The starting design was a 69-residue minibinder modelled against D,D-heptose 1,7-bisphosphate phosphatase from Eubacteriales. All structures and outcomes described here were computed, and none was measured.

Target sequence: MVCKAVFLDRDGTINVDKNYLYKIEDFEFIPGVIEALRIFQDKGYKLFIITNQSCIARGYCNEEDVIKLNDWMKKKLEGNGIYIEKIYYCPHLPNALISKYRKNCECRKPKLGLFNQAVKEFDVDLNQSIAIGDKQRDLAICEKSGCRGFIVPKNAIDNKMLGIAKQLDLL

Starting binder: QRPNVPVEDVRVRSSGSLEAVFGEIIAMLRRRGAEVLIKFFRLKHYYVLYRLPSGKLRAARARRKDAER

Backbone model:
Amino acid sequence: MVCKAVFLDRDGTINVDKNYLYKIEDFEFIPGVIEALRIFQDKGYKLFIITNQSCIARGYCNEEDVIKLNDWMKKKLEGNGIYIEKIYYCPHLPNALISKYRKNCECRKPKLGLFNQAVKEFDVDLNQSIAIGDKQRDLAICEKSGCRGFIVPKNAIDNKMLGIAKQLDLL
Amino acid sequence: QRPNVPVEDVRVRSSGSLEAVFGEIIAMLRRRGAEVLIKFFRLKHYYVLYRLPSGKLRAARARRKDAER
């Protein structure tokens, strides 16, 4: 089974980036994102989230907080008919104060560990896939593959992701 | 007419972030009156799809410089 994917950053791309966000009451979707995700899904894309969550390594939250928030977000999206195939997160930081998370891992973007895991688990065809984020590291998979990378402004207020979704067939 | 969108190779002075390179390409295109539609990165190239005042669809392409690494 071959899959075409949208690889999505979370903070600043799906939700408003609020610097180490971990509380459900602080979570806000960026305008136009839900409709954009629906359009990608309607075009046959499977949706994946690849996110660096260094708040864990910095001690501002724990993994349970991140899992709870991601599960809540996934349920909210499901209520809108949007199905996230899987959420991957990196809890590490090379210079973390918390020793459990202090490491040079392969999963922290721009390293490709989580992207490669999704490709392997879901048989992703990178030539038919895209990546979207607000930082260059979110597009690292696009450096050496046919995956097309789209940059959006952090916390975009002008429906940039929706514009990408609507115009994707031009490519 | 996706196969028929002419691609112009352009030279950029910027070698830093994606934002700097796209910004330079977009500034050049806007001086020509173009409407920028989509920008994306693939296989060490920056692409900007745009529409001319005539309505014609075009793409500008710039290669990422390896020396940046």

The binder's second strand lay alongside a target strand, with a backbone hydrogen bond from binder Phe41 to target Gly149. Binder Ile38 and Phe40 covered target Phe150 and Leu171, while Leu18 and Phe22, from the binder's first helix, met target Ile151. Throughout, residues numbered up to 69 are the binder's and higher numbers are the target's. Each round was compared with the working design, the best so far.

## Round 1: I38F and K39R

On the second strand, Ile38 nestled against target Phe150, Gln167, Leu170 and Leu171, while Lys39 grazed Gly149 through Ile151. The pair greatly diminished predicted binding and was discarded. Phe38 reached Ile164 but lost Phe150 and Leu170, and Arg39 remained peripheral. The ring may have fitted this hollow poorly, although neither mutation was tested alone.

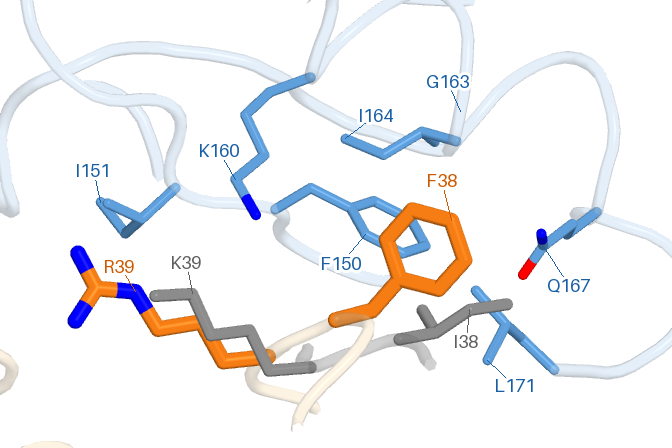
I38F and K39R near target Phe150, Gln167 and Leu171, with old side chains gray, new ones orange and target residues blue. Only one of the repeated predictions is pictured each time, with dashes for its possible hydrogen bonds; some don't hold up in repeat predictions, and the text doesn't count them.

## Round 2: R2W and S17T

Arg2, in the N-terminal loop, rested on target Leu171, and Ser17 brushed Gln136. The variant was predicted to stick about as well as the working design, which was retained. Trp2 only skimmed Arg148 and Leu171, and Thr17 stayed marginal, suggesting that neither position bore much load.

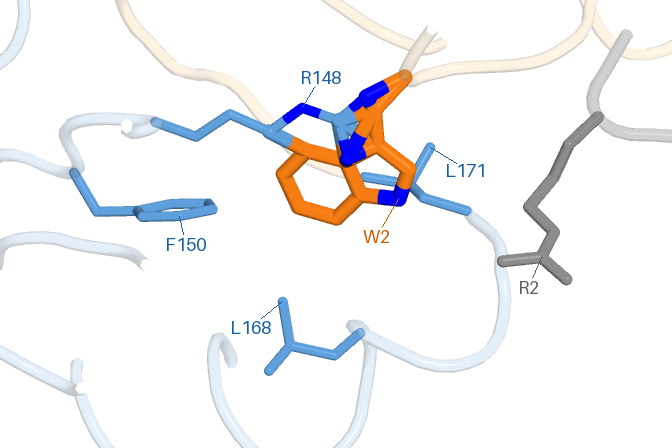
R2W near target Arg148 and Leu171, with the old binder laid onto the new pose.

## Round 3: L43H and K44R

In the loop after the second strand, Leu43 touched target Lys144 and Ser145 and shared a backbone hydrogen bond with Cys142. Lys44 grazed Glu143. The mutations seemed to leave computed affinity where it was and were not kept. Both new residues made little or no contact, but binder Asn4 gained hydrogen bonds to Asp169 and Leu170, perhaps compensating.

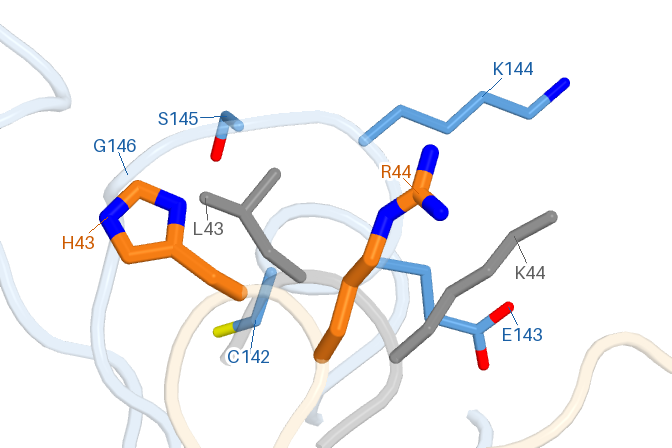
L43H and K44R beside target Cys142 through Gly146.

## Round 4: L18F and L37P

Helix residue Leu18 lay against target Gln136, Leu139 and Ile151, while strand residue Leu37 skimmed Gln167 and Leu170. The pair was unfavorable for predicted binding and was dropped. Phe18 added contact with Lys135 and a hydrogen bond to Gln136, whereas Pro37 merely brushed Lys160. Proline lacks a backbone NH and may have distorted the strand, but its effect was not isolated.

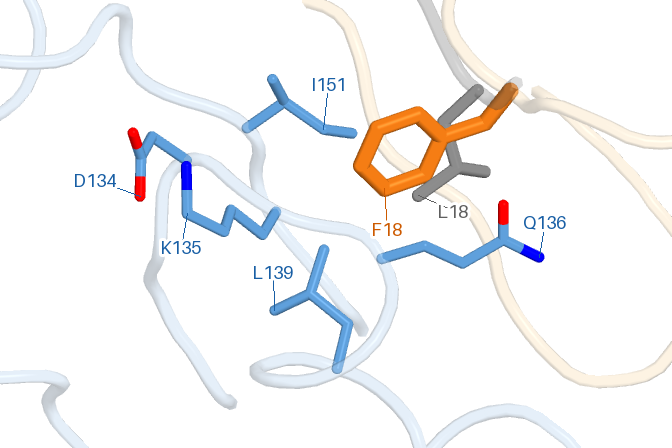
L18F among target Lys135, Gln136, Leu139 and Ile151.

## Round 5: K44L and E68Q

Both mutations fell in loops, where Lys44 grazed target Glu143 and Glu68 had no steady partner. The consequence for modelled complex formation was a large loss, and the pair was rejected. The variant could not be placed reliably on the target, a failure that such slight original contacts did not explain.

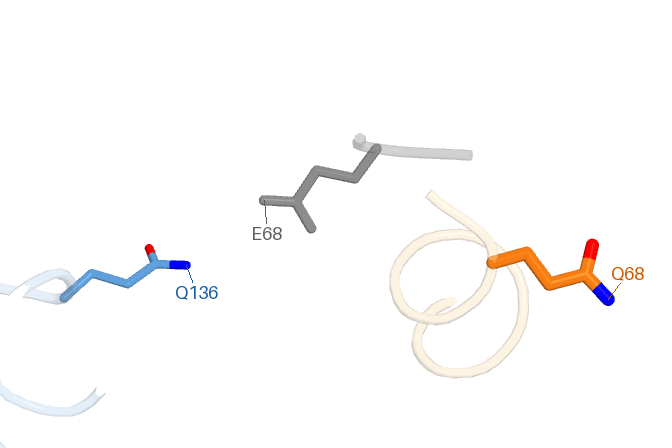
E68Q and target Gln136, with the variant laid onto the earlier design's pose.

## Round 6: L57F and E68A

Neither Leu57, on the fourth strand, nor Glu68 consistently touched the target. The predicted outcome was essentially no change, and the working design stood. Phe57 reached target Leu170 to no evident benefit, while Ala68 made no lasting contact. The charge at position 68 therefore appeared dispensable.

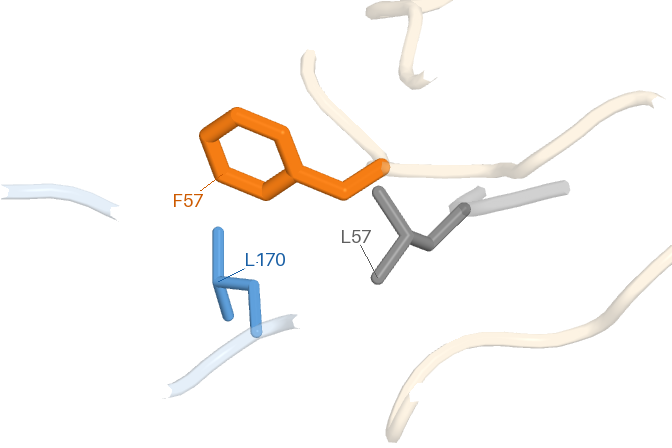
L57F beside target Leu170.

## Round 7: L37F

Leu37, lightly touching target Gln167 and Leu170, was next mutated alone. Predicted binding was diminished, so leucine stayed. Phe37 only brushed Gln167, and binder Arg2 slipped off Leu171. The ring added bulk without finding a surface to cover, which may have unsettled neighboring residues.

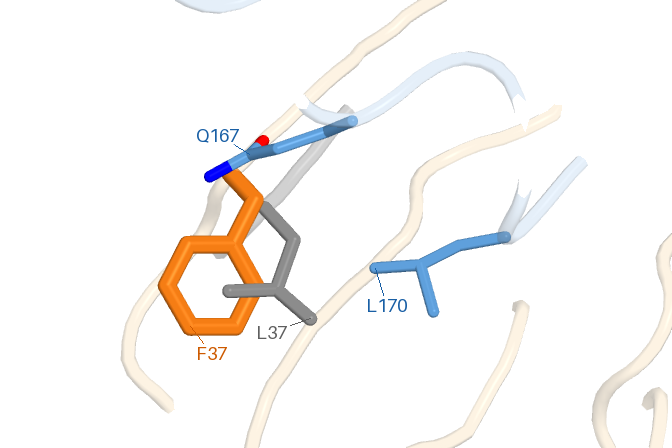
L37F near target Gln167 and Leu170.

## Round 8: I38T and L49W

Ile38 occupied the hollow beside target Phe150, and Leu49, on the third strand, rested on Leu170. This binder was predicted to stick worse than the working design and was set aside. Trp49 added Leu171, but Thr38 kept only Leu171 of its former partners. A smaller, polar side chain probably underfilled the hollow, though tryptophan may have shared responsibility.

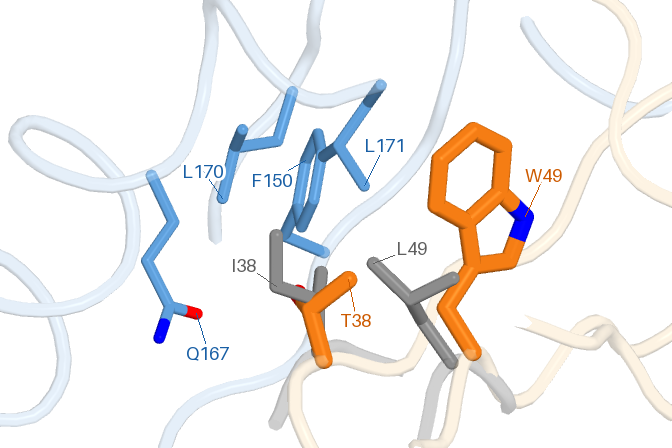
I38T and L49W with target Phe150, Gln167, Leu170 and Leu171.

## Round 9: R2Y

Tyrosine replaced Arg2, the loop residue lying on target Leu171. Computed affinity appeared to remain where it was, and arginine was retained. Like tryptophan in round 2, Tyr2 only skimmed Arg148 and Leu171, consistent with a permissive position at the rim.

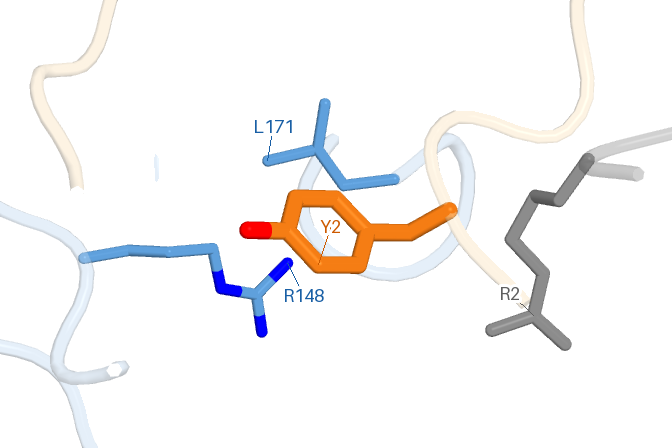
R2Y near target Arg148 and Leu171, with the old binder laid onto the new pose.

## Round 10: L37W and F41E

Leu37 had only glancing contacts, whereas Phe41 pressed against target Cys142 and Glu143 and bonded to the Gly149 backbone. The pair was strongly unfavorable for predicted binding and was discarded. No dependable complex emerged. Extra bulk at position 37 and an acid near Glu143 were both plausible causes.

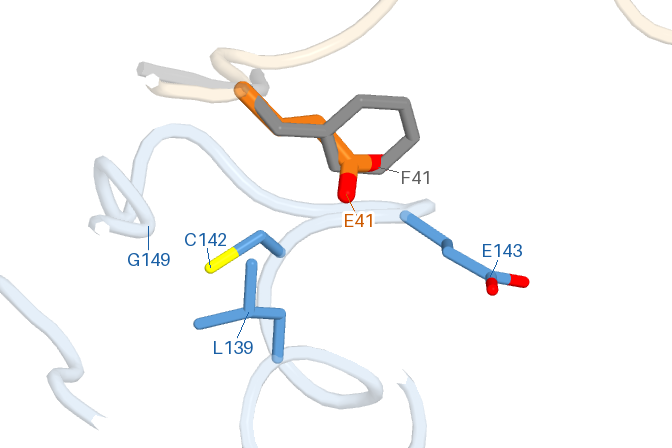
F41E with target Leu139, Cys142, Glu143 and Gly149.

## Round 11: R2W and F41E

The same mutation of Phe41, beside target Cys142 and Glu143, was combined with tryptophan in place of Arg2, beside Leu171. Modelled complex formation suffered a loss, and neither was kept. Trp2 settled against Arg148 and Leu171. Glu41 preserved the backbone bond and touched Leu139, but lost Cys142 and brought negative charge close to Glu143. Since R2W had been tolerated earlier, glutamate was the likelier cause.

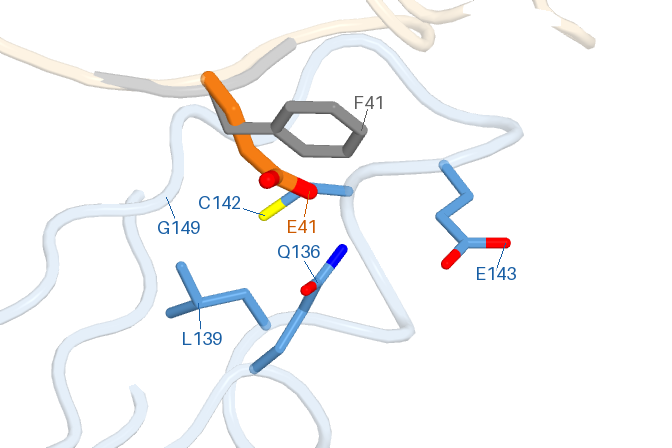
F41E near target Gln136, Leu139, Cys142 and Glu143.

## Round 12: F40Y

A hydroxyl was added to Phe40, whose ring lay against target Arg148, Phe150 and Leu171. The predicted outcome was an improvement, and the variant became the working design. Tyr40 kept the same partners, while binder Asn4 gained hydrogen bonds to the backbone of Asp169 and Leu170. Those bonds had also appeared in unimproved variants, so the contacts did not fully explain the gain.

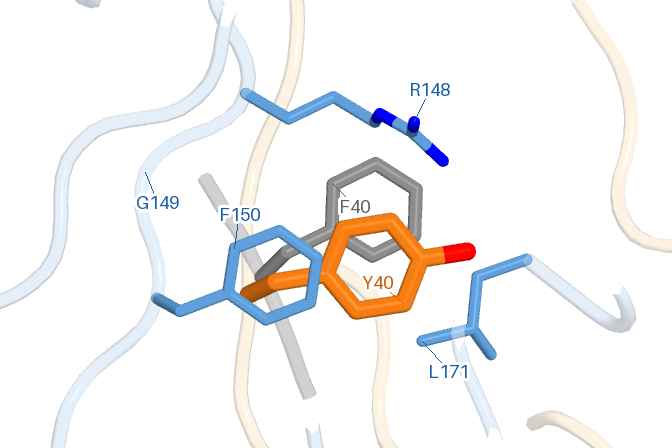
F40Y against target Arg148, Phe150 and Leu171.

## Round 13: N4R and L43I

Both were loop positions: Asn4 bonded to target Asp169 and Leu170, and Leu43 now touched Gly146. The mutations enhanced predicted binding and were carried forward. Arg4 lay along Leu170 and hydrogen-bonded to the Leu171 backbone, binder Val5 gained a backbone bond to Leu170, and Ile43 met Lys144. Arginine's long, positive side chain may suit the target's C-terminal end, but credit could not be divided.

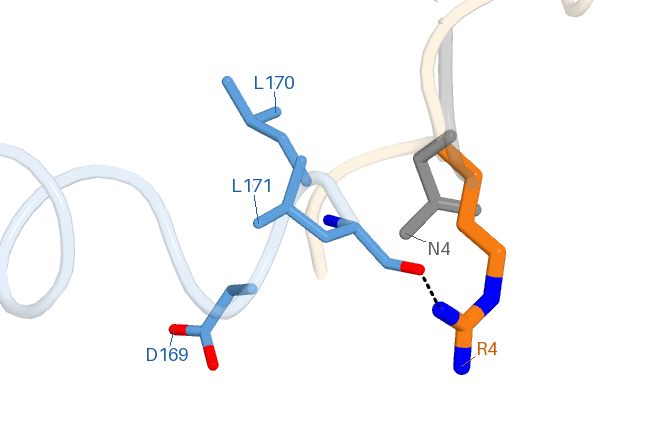
N4R beside target Asp169, Leu170 and Leu171.

## Round 14: Y40R and F41K

Tyr40 covered target Arg148, Phe150 and Leu171, and Phe41 covered Leu139, Cys142 and Gly149. The doubly mutated binder was predicted to stick far worse and was rejected. It had no trustworthy docked arrangement. Flexible, charged chains probably could not replace the two rings, and Arg40 risked repulsion from Arg148.

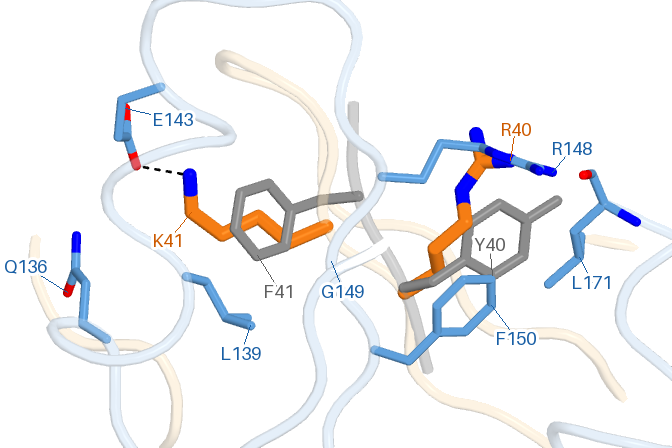
Y40R and F41K with target Leu139, Glu143, Arg148 and Phe150.

## Round 15: P3L and Y46F

Pro3, in the N-terminal loop, brushed target Leu170, while Tyr46, on the third strand, had no steady contact. The pair seemed to leave computed affinity higher, and both joined the working design. Leu3 rested on Leu171, Arg4 gained a backbone bond to Leu170 as Val5 lost one, and Ile43 bonded to Cys142. Phe46 stayed clear of the target, making leucine's nonpolar contact the more apparent, though unproven, explanation.

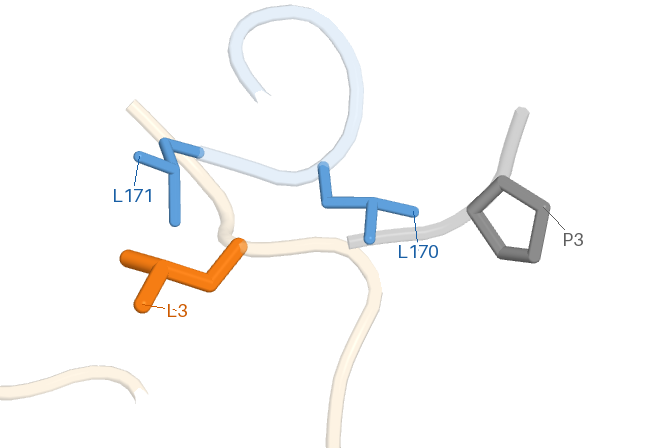
P3L near target Leu170 and Leu171, with the old binder laid onto the new pose.

## Round 16: Y40F and I43R

Tyr40 lay against target Arg148, Phe150 and Leu171, while Ile43 touched Ser145 and bonded to the Cys142 backbone. The pair was neutral for predicted binding and was not adopted. Both replacements kept these contacts. The hydroxyl at position 40 seemed inessential in this setting, unless Arg43 offset its removal.

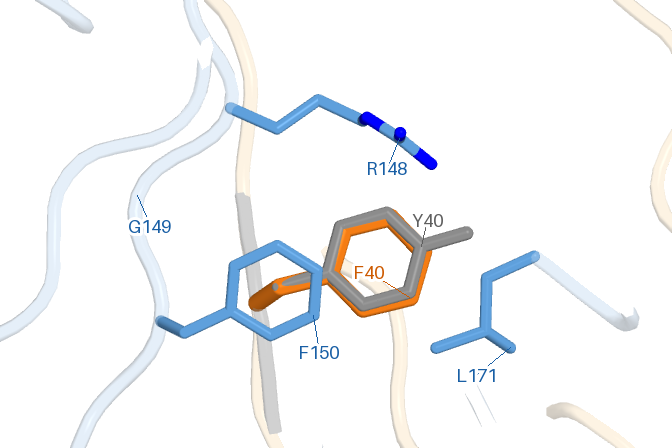
Y40F against target Arg148, Phe150 and Leu171.

## Round 17: F22Y and R42K

Helix residue Phe22 met target Ile151, and strand residue Arg42 lay against Gly146 and Arg148. The modelled complex registered a loss, so both original residues stayed. Tyr22 still met Ile151, Lys42 gave up Gly146, and binder Phe41 lost Glu143. Either mutation could have been responsible.

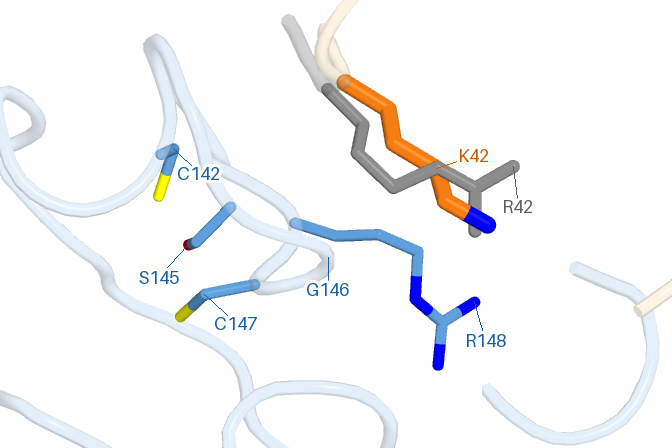
R42K near target Gly146 and Arg148.

## Round 18: F22Y

Phe22, against target Ile151, was changed to tyrosine alone. The predicted outcome was a steep decline, and phenylalanine was retained. Tyr22 kept the same partner, so the contacts offered no explanation, though a hydroxyl may be costly in nonpolar surroundings. F22Y thus sufficed to account for the previous round's milder loss.

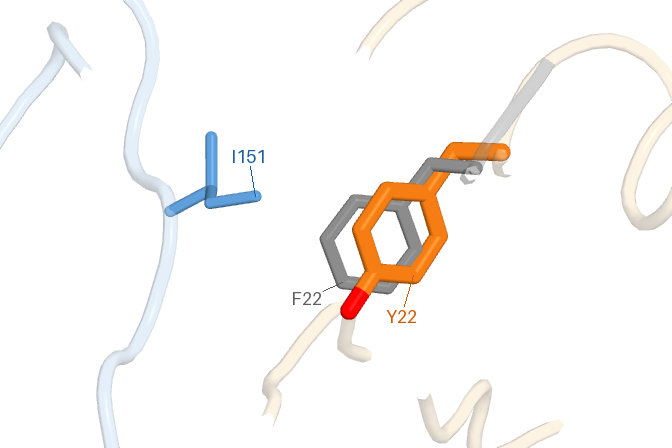
F22Y beside target Ile151.

## The resulting design

The best design, from round 15, carried P3L, N4R, F40Y, L43I and Y46F. It was predicted to bind far better than the starting design, through a confidently modelled interface.

Final binder: QRLRVPVEDVRVRSSGSLEAVFGEIIAMLRRRGAEVLIKYFRIKHFYVLYRLPSGKLRAARARRKDAER

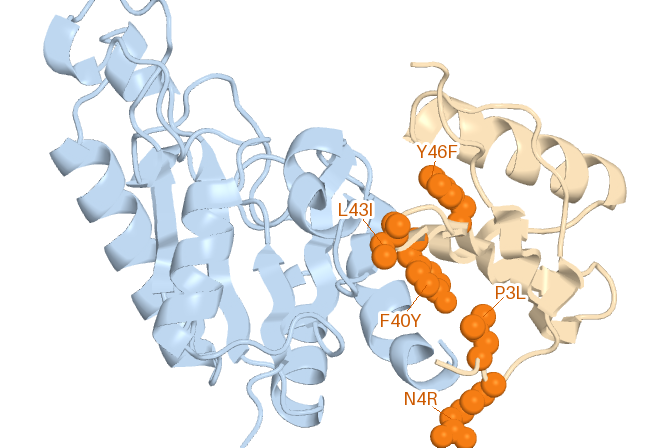
The whole final complex, with the target pale blue, the binder pale orange and side chains that differ from the start as orange spheres.

The predictions favored a binder strand paired with the target's backbone at Gly149 and Ile151. Along it, they favored isoleucine at position 38 against target Phe150, an aromatic ring at 40 over Arg148, Phe150 and Leu171, and phenylalanine at 41 against Leu139 and Cys142. Phe22 supported this core at target Ile151, while Leu3 and Arg4 extended the interface over Leu170 and Leu171. Binder positions 2 and 43 tolerated varied side chains.

The changes to avoid, as modelled, were a hydroxyl on Phe22, aromatic bulk at 37, and charge in place of the central rings, including an acid facing target Glu143. On the weaker evidence of paired mutations, so were proline at 37 and a larger or more polar residue at 38.